Mutating an antibody Fv against a gammaproteobacterial chaperone

The target is a chaperone from Gammaproteobacteria, or possibly one domain of it: MKKTPLEEAIYAVGSARALAERIGVTSMAITQWKRRGVPAHRVHSIVAACSGAVSAQDLRPDIFRAAMTT

The starting design is this antibody Fv: VH: EVQLVQSGAEVKKPGASVKVSCKASGYTFTRSHIHWVRQAPGQGLEWIGGIAPRFGTTKYRQKFQGRVTMTADTSTSTVYMELSSLRSEDTAVYYCARLPVRVAGRYVVYGMDVWGQGTLVTVSS VL: DVQVTQSPSSLSASVGDRVTITCRSSQSIDESNSFMDLSWYLHKPGKAPQLLIYEISTRASGVPDRFSGSGSGTDFTLTISSLQPEDFATYYCMQDLNQILTFGQGTKVEIK

In silico complex, binder last:
Amino acid sequence: MKKTPLEEAIYAVGSARALAERIGVTSMAITQWKRRGVPAHRVHSIVAACSGAVSAQDLRPDIFRAAMTT
Amino acid sequence: EVQLVQSGAEVKKPGASVKVSCKASGYTFTRSHIHWVRQAPGQGLEWIGGIAPRFGTTKYRQKFQGRVTMTADTSTSTVYMELSSLRSEDTAVYYCARLPVRVAGRYVVYGMDVWGQGTLVTVSS
Amino acid sequence: DVQVTQSPSSLSASVGDRVTITCRSSQSIDESNSFMDLSWYLHKPGKAPQLLIYEISTRASGVPDRFSGSGSGTDFTLTISSLQPEDFATYYCMQDLNQILTFGQGTKVEIK
């Protein structure tokens, strides 16, 4: 089973709790996003929090065109 | 060339602490996690814990909680593992290994592909 | 806690033999959105471990194609299709469950 983009971000940071802390949400929010999808307004916060392990397009390809990675 | 170079062998008495270093070169230090694995004489490989140097995030095997601390110094590309309250059963060869982290648009190896040379820690009275 | 059990613990084989080593992990604790990767390592005395297979079946760079990995769920297999003299070593599977790493106890492959 392959990691989803959100799971890749969690892996890069080291834990769901650490990711949640870096973006200012609860760990429960991360858990809900795994099932329901990442909210559009949180996408760039996740990209920044994981230092570009995933892109905005990875997280929400229905909303974002290919983004520059750094 | 990607390398991990560890500090030299240590001899310690029970109750002491040891701090082993692991210096990385040949890759972007913050694009991999560093894990520590040991092998005691006649035993298999045992994971101790790991650190994400970019974020400072650590995870430790439960049996080492409270005795192990891992830190990273990004200015020197070096990870440290400190094990305290040493016992004779902590005698082992200690390895550091990198586990690459995904970067968007790039291939990643999801395994410990580069290992340090090992550091023998001997705990004896 | 996740447990990882290898079988057999040791085996004797001749050059040219087909060798199969299995790895079974216990069920993960209730982390319904957790992912698991499985990898295989080779370890010889006096040397650092060497990555052979990651993501269940992907050979690491420079690993000969006689090494293959397979499996799903909780049961995984490393196969060496034709054992070579340099393949006598101890083999470990390793489960990565969201950065909690667990090694199997190892399988020593010895010359017959």

Numbering is sequential along each chain and follows no antibody scheme. Antibody residues are marked heavy or light, and unmarked residues belong to the target. All the structures and binding effects described here come from a structure prediction model, not from experiments.

The site centres on a helical stretch carrying E8, Y11, A12 and V13. At the start, heavy L99 and light F35, light D96 and light Q99 surround Y11, while heavy F55 covers A12, V13, R22 and C50. Two salt bridges complement this packing: light D37 with K3, and heavy R102 with D58.

1. Light N33D + light F35D is predicted to bind worse than the starting design. Light F35 lay against K3 and Y11, while light N33 only grazed E7. The variant cannot be placed reliably on the target, so its contacts are unknown. Losing the aromatic ring and adding two acids near E7 are both plausible costs.

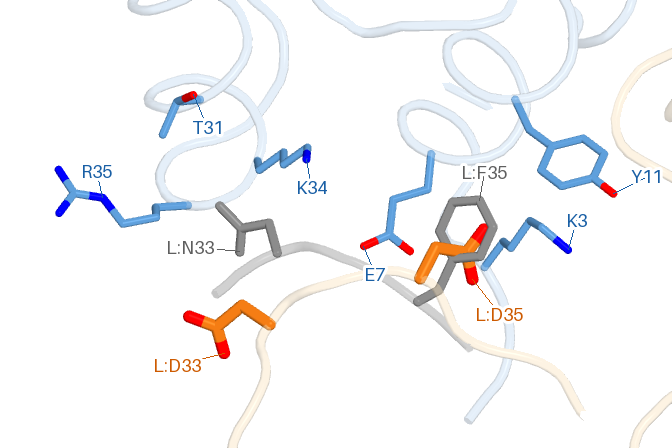
Light N33D + light F35D laid onto the earlier pose near K3, E7 and Y11, with old side chains gray, new ones orange and target residues blue. These views use one predicted model apiece and draw its polar contacts as dashes; a bond that most other predictions lack is treated as absent in the text.

2. Heavy L99I comes out ahead in the prediction and becomes the best design so far. Both isomers rest against Y11, but heavy H33 now touches that ring too, and the backbone of light N33 gains a hydrogen bond to K34. Isoleucine branches closer to the backbone, which may help neighbouring loops settle around the tyrosine.

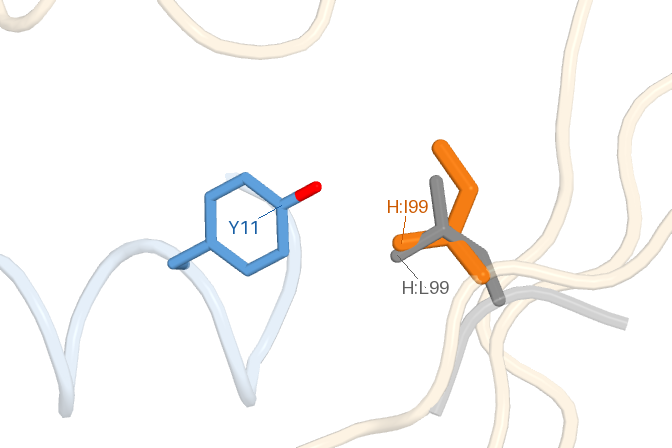
Heavy L99I beside Y11.

3. Heavy Y110R + light N98D gives a predicted gain and is kept. At heavy 110, a hydrogen bond to E8 becomes a salt bridge, although the arginine also sits near the positive K3. Light 98 has no consistent contact before or after, and hydrogen bonds from light N33 to K34 and light Q99 to Y11 disappear. The new charge pair is the likelier cause, but this variant does not separate the mutations.

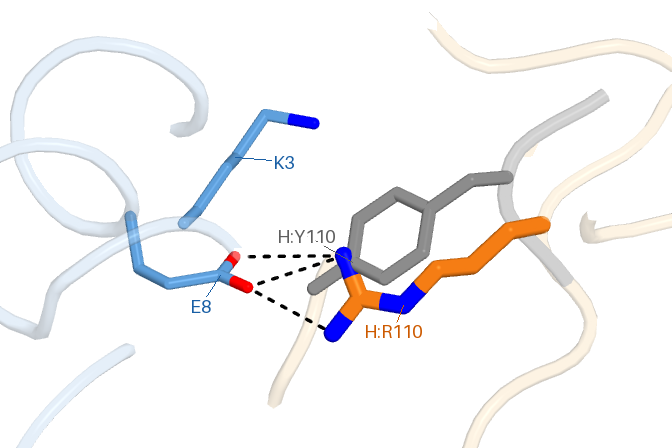
Heavy Y110R with K3 and E8.

4. Heavy V101W is predicted to impair binding and is set aside. Valine touched only A12, whereas tryptophan spreads across Y11, A12, C50 and A53. Light I56 also reaches M1, and light Q99 regains its hydrogen bond to the Y11 backbone. These added contacts do not explain the loss.

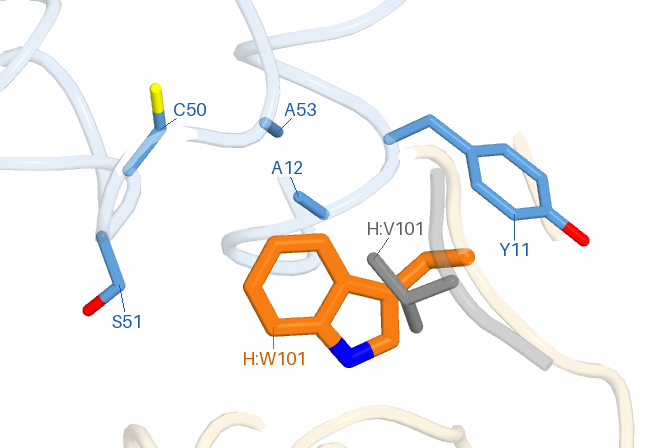
Heavy V101W among Y11, A12, C50 and A53.

5. Light F35Y leaves predicted binding about the same, so the phenylalanine stays. The old ring met K3 and E7, and the new one meets only K3. Either can lie along the hydrocarbon part of a lysine, and the added hydroxyl finds no evident partner.

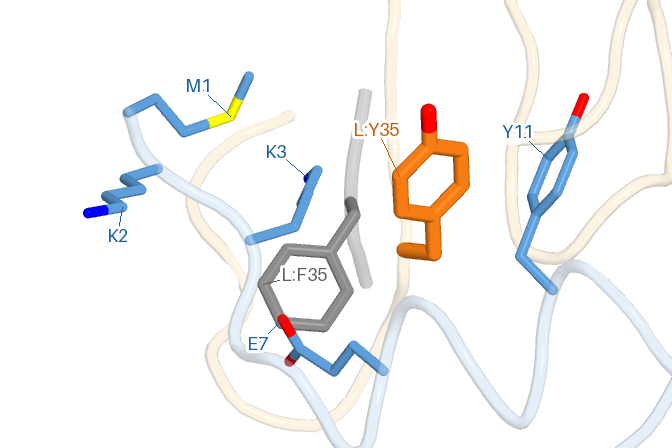
Light F35Y near K3, E7 and Y11.

6. Heavy V103F + light Q99M is predicted to improve binding, and both mutations are carried forward. The valine skimmed G52 and A53, while phenylalanine settles onto G52, whose lack of a side chain lets a ring approach the backbone. Methionine gives up the glutamine's hydrogen bond to G14 and only brushes Y11 and G14. Elsewhere, heavy K59 bonds to the G14 backbone, and heavy F55 and light D96 gain packing as heavy H33 and heavy A104 lose some. Neither mutation can be credited alone.

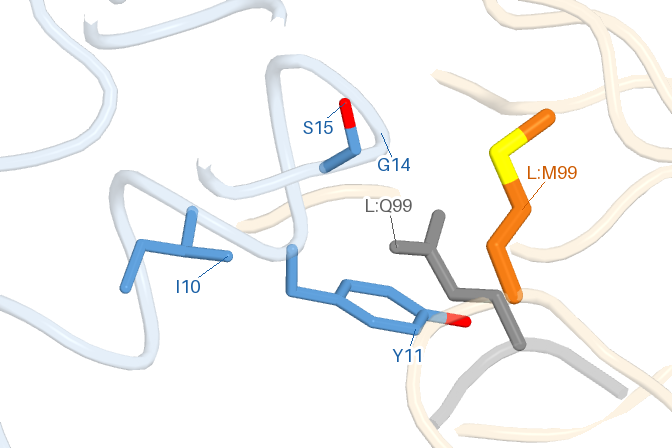
Light Q99M near Y11 and G14.

7. Heavy F55Y comes out level in the prediction and is not adopted. The ring still covers A12, V13, R22 and C50, and now adds hydrogen bonds to S51 and the C50 backbone. The backbone of light M36 also bonds to K3. A hydroxyl must shed water to enter an interface, so the new bonds may merely repay that cost.

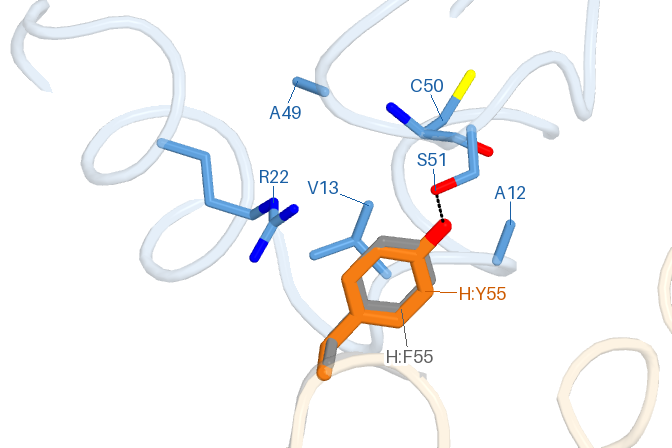
Heavy F55Y with A12, V13, R22, C50 and S51.

8. Heavy F55M + heavy I99M brings a large predicted loss and is dropped. Heavy M55 retains V13 and R22 and reaches A49, as does heavy R54, but it leaves A12, C50 and S51. Heavy 99 has only a glancing contact with Y11 either way. This suggests that a flexible chain replaces the broad ring poorly, although heavy I99M may contribute.

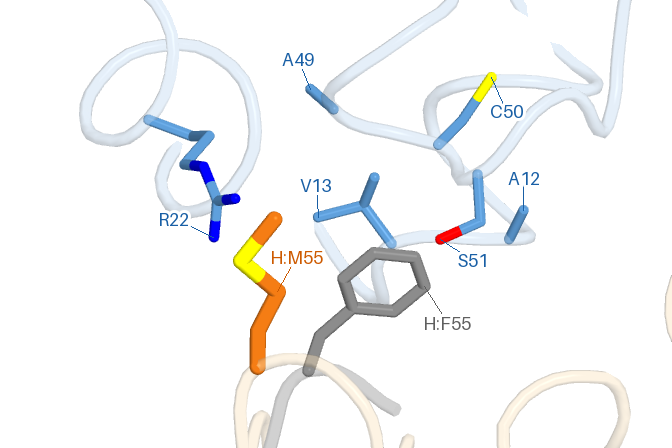
Heavy F55M with A12, V13, R22, A49 and C50.

9. Heavy V101W + light F35Y is predicted to bind better and becomes the best design so far. Tryptophan extends the valine's A12 contact to Y11 and A53. The light 35 ring shifts from M1, K2 and K3 to K3 and E7, and its backbone forms a hydrogen bond to K3. Heavy R110 gains contact with Y11, while heavy R102 loses a salt bridge to E8. Neither mutation helped alone in variants 4 and 5, so they may depend on each other or on the changes from variant 6.

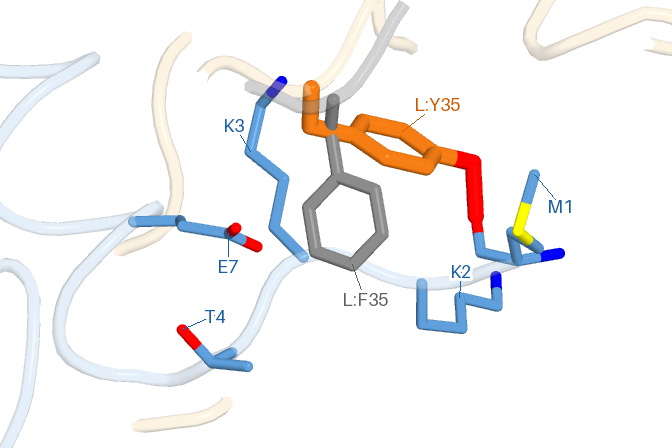
Light F35Y with M1, K2, K3 and E7.

10. Heavy H33M + light Y35D falls far behind in the prediction and is discarded. The histidine formed hydrogen bonds to the backbone of Y11 and A12, which a methionine side chain cannot reproduce, and the tyrosine lay against K3 and E7. No dependable pose emerges, so either mutation could be responsible. As in variant 1, an aspartate at light 35 accompanies the loss.

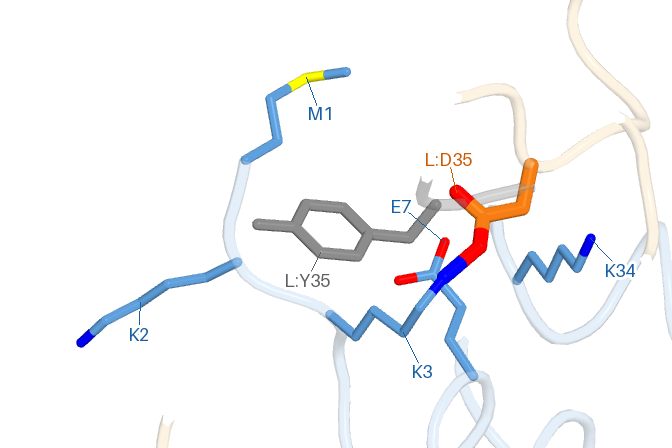
Light Y35D near K3 and E7.

11. With heavy M112L the design is predicted to bind worse, so methionine remains. Neither side chain touches the target consistently, yet the salt bridge between light D37 and K3 disappears. The effect is presumably indirect, perhaps through the packing that supports the heavy CDR3 loop against the light chain.

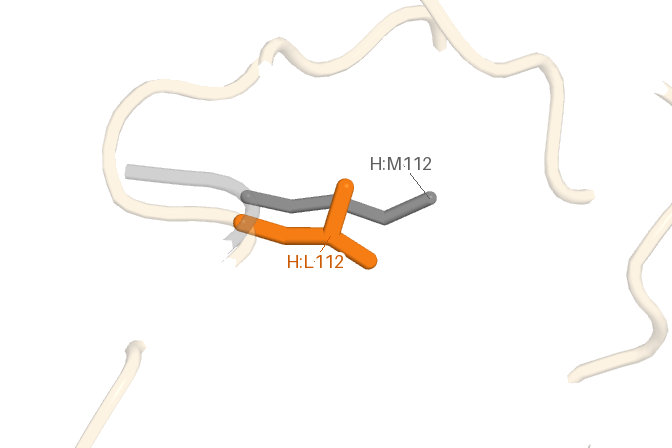
Heavy M112L, with no target residue close enough to draw.

12. Heavy R110Y + light S34T is predicted to impair binding greatly and is not kept. Tyrosine preserves the Y11 contact but offers E8 a hydrogen bond in place of a salt bridge. K3 loses its bonds to light D37 and the light Y35 backbone. Since light 34 hardly reaches K34 in either form, the missing arginine is the stronger suspect.

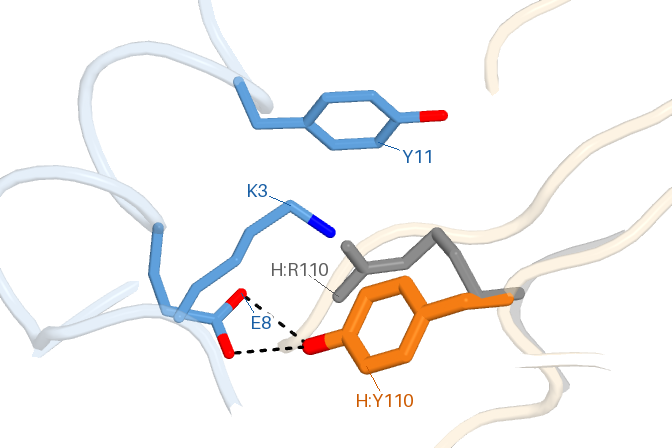
Heavy R110Y with K3, E8 and Y11.

13. Heavy R110F produces a large predicted loss, and arginine stays. The model finds no trustworthy placement, so there are no new contacts to read. This single mutation does show that the position matters, probably because phenylalanine offers E8 neither a charge nor a hydrogen bond donor.

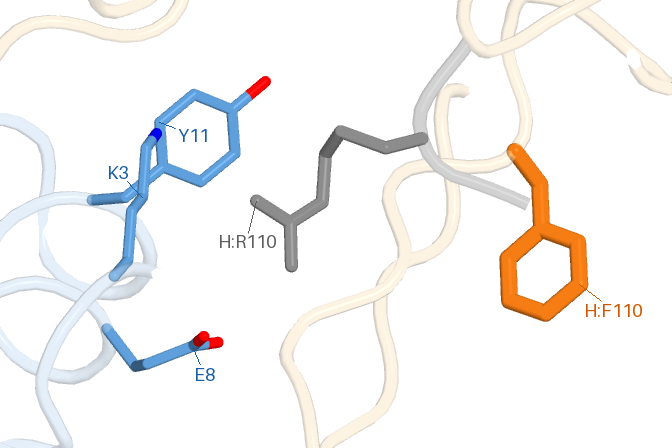
Heavy R110F with K3, E8 and Y11.

14. Light D96F is predicted to bind far worse and is set aside. Aspartate both touched Y11 and formed a hydrogen bond to it, whereas phenylalanine only touches it. Heavy K59 also loses its bond to G14, and light Y35 and light D37 lose theirs to K3. The bulky ring may deprive Y11 of a polar partner while displacing its neighbours.

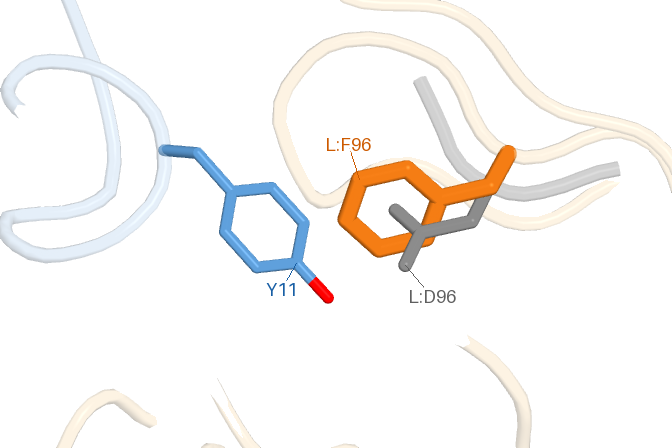
Light D96F beside Y11.

15. Heavy I99F + heavy R102Y comes out far behind in the prediction and is dropped. Heavy F99 meets Y11 more fully than isoleucine did, but heavy Y102 rests on A53, giving up the arginine's E8 contact and D58 salt bridge. Both light-chain bonds to K3 vanish again. Leaving D58 unpaired is a likely cost, though crowding at heavy 99 cannot be excluded.

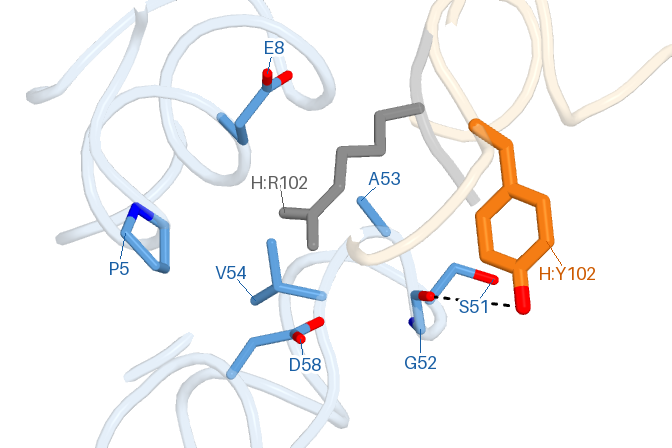
Heavy R102Y with E8, A53 and D58.

16. Heavy W101V + heavy R110Y restores two starting residues and gives a large predicted loss, so neither is kept. Valine retains only A12 from the tryptophan's contacts, and tyrosine replaces the E8 salt bridge with a hydrogen bond. Heavy R102 pairs with E8 instead, apparently without compensating, and the light-chain bonds to K3 are lost. This fits variants 12 and 13, although the share due to heavy W101V is unknown.

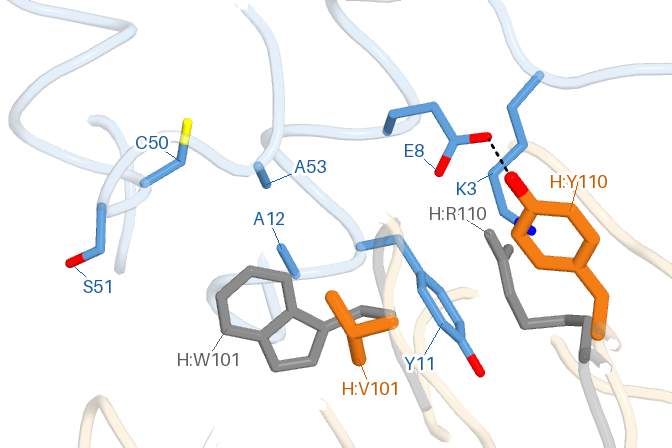
Heavy W101V + heavy R110Y with K3, E8, Y11, A12 and A53.

The best design overall is variant 9, which has a confidently modelled interface and is predicted to bind far better than the start. It carries heavy L99I + V101W + V103F + Y110R and light F35Y + N98D + Q99M.

Its sequence is: VH: EVQLVQSGAEVKKPGASVKVSCKASGYTFTRSHIHWVRQAPGQGLEWIGGIAPRFGTTKYRQKFQGRVTMTADTSTSTVYMELSSLRSEDTAVYYCARIPWRFAGRYVVRGMDVWGQGTLVTVSS VL: DVQVTQSPSSLSASVGDRVTITCRSSQSIDESNSYMDLSWYLHKPGKAPQLLIYEISTRASGVPDRFSGSGSGTDFTLTISSLQPEDFATYYCMQDLDMILTFGQGTKVEIK

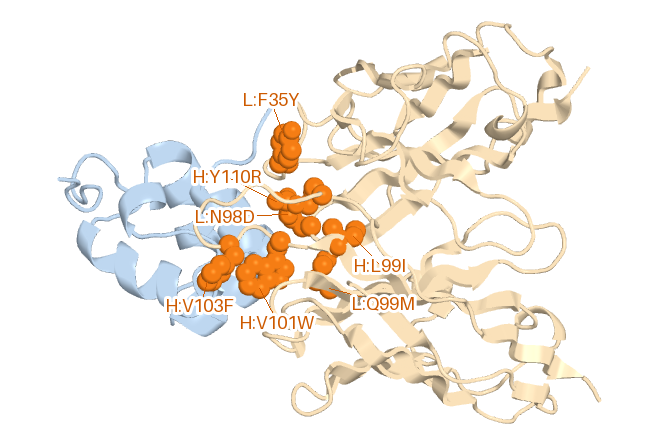
The whole final complex, with the target pale blue, the binder pale orange and side chains that differ from the start as orange spheres.

Against this target, the predictions favor a packed centre around Y11 and A12, bordered by complementary charges. The clearest preferences are arginine at heavy 110, facing E8, and a small hydrogen bond acceptor, aspartate, at light 96, facing Y11. Heavy R102 at D58 and heavy H33 along the target backbone also look worth keeping, though each was changed only alongside another mutation. Light D37 pairs with K3, and every variant seen to lose that bridge comes out behind.

For packing, the predictions favor aromatic rings at heavy 55, where phenylalanine and tyrosine do about equally well, and at light 35. They prefer isoleucine to leucine at heavy 99. Heavy F103 over G52 and heavy W101 over Y11 and A12 are supported only in combination with other mutations.

The changes to avoid are neutral replacements for those two arginines, aspartate at light 35, a bulky nonpolar ring at light 96, and probably methionine at heavy 55. The predictions also favor retaining heavy M112, which appears to support the interface without being part of it.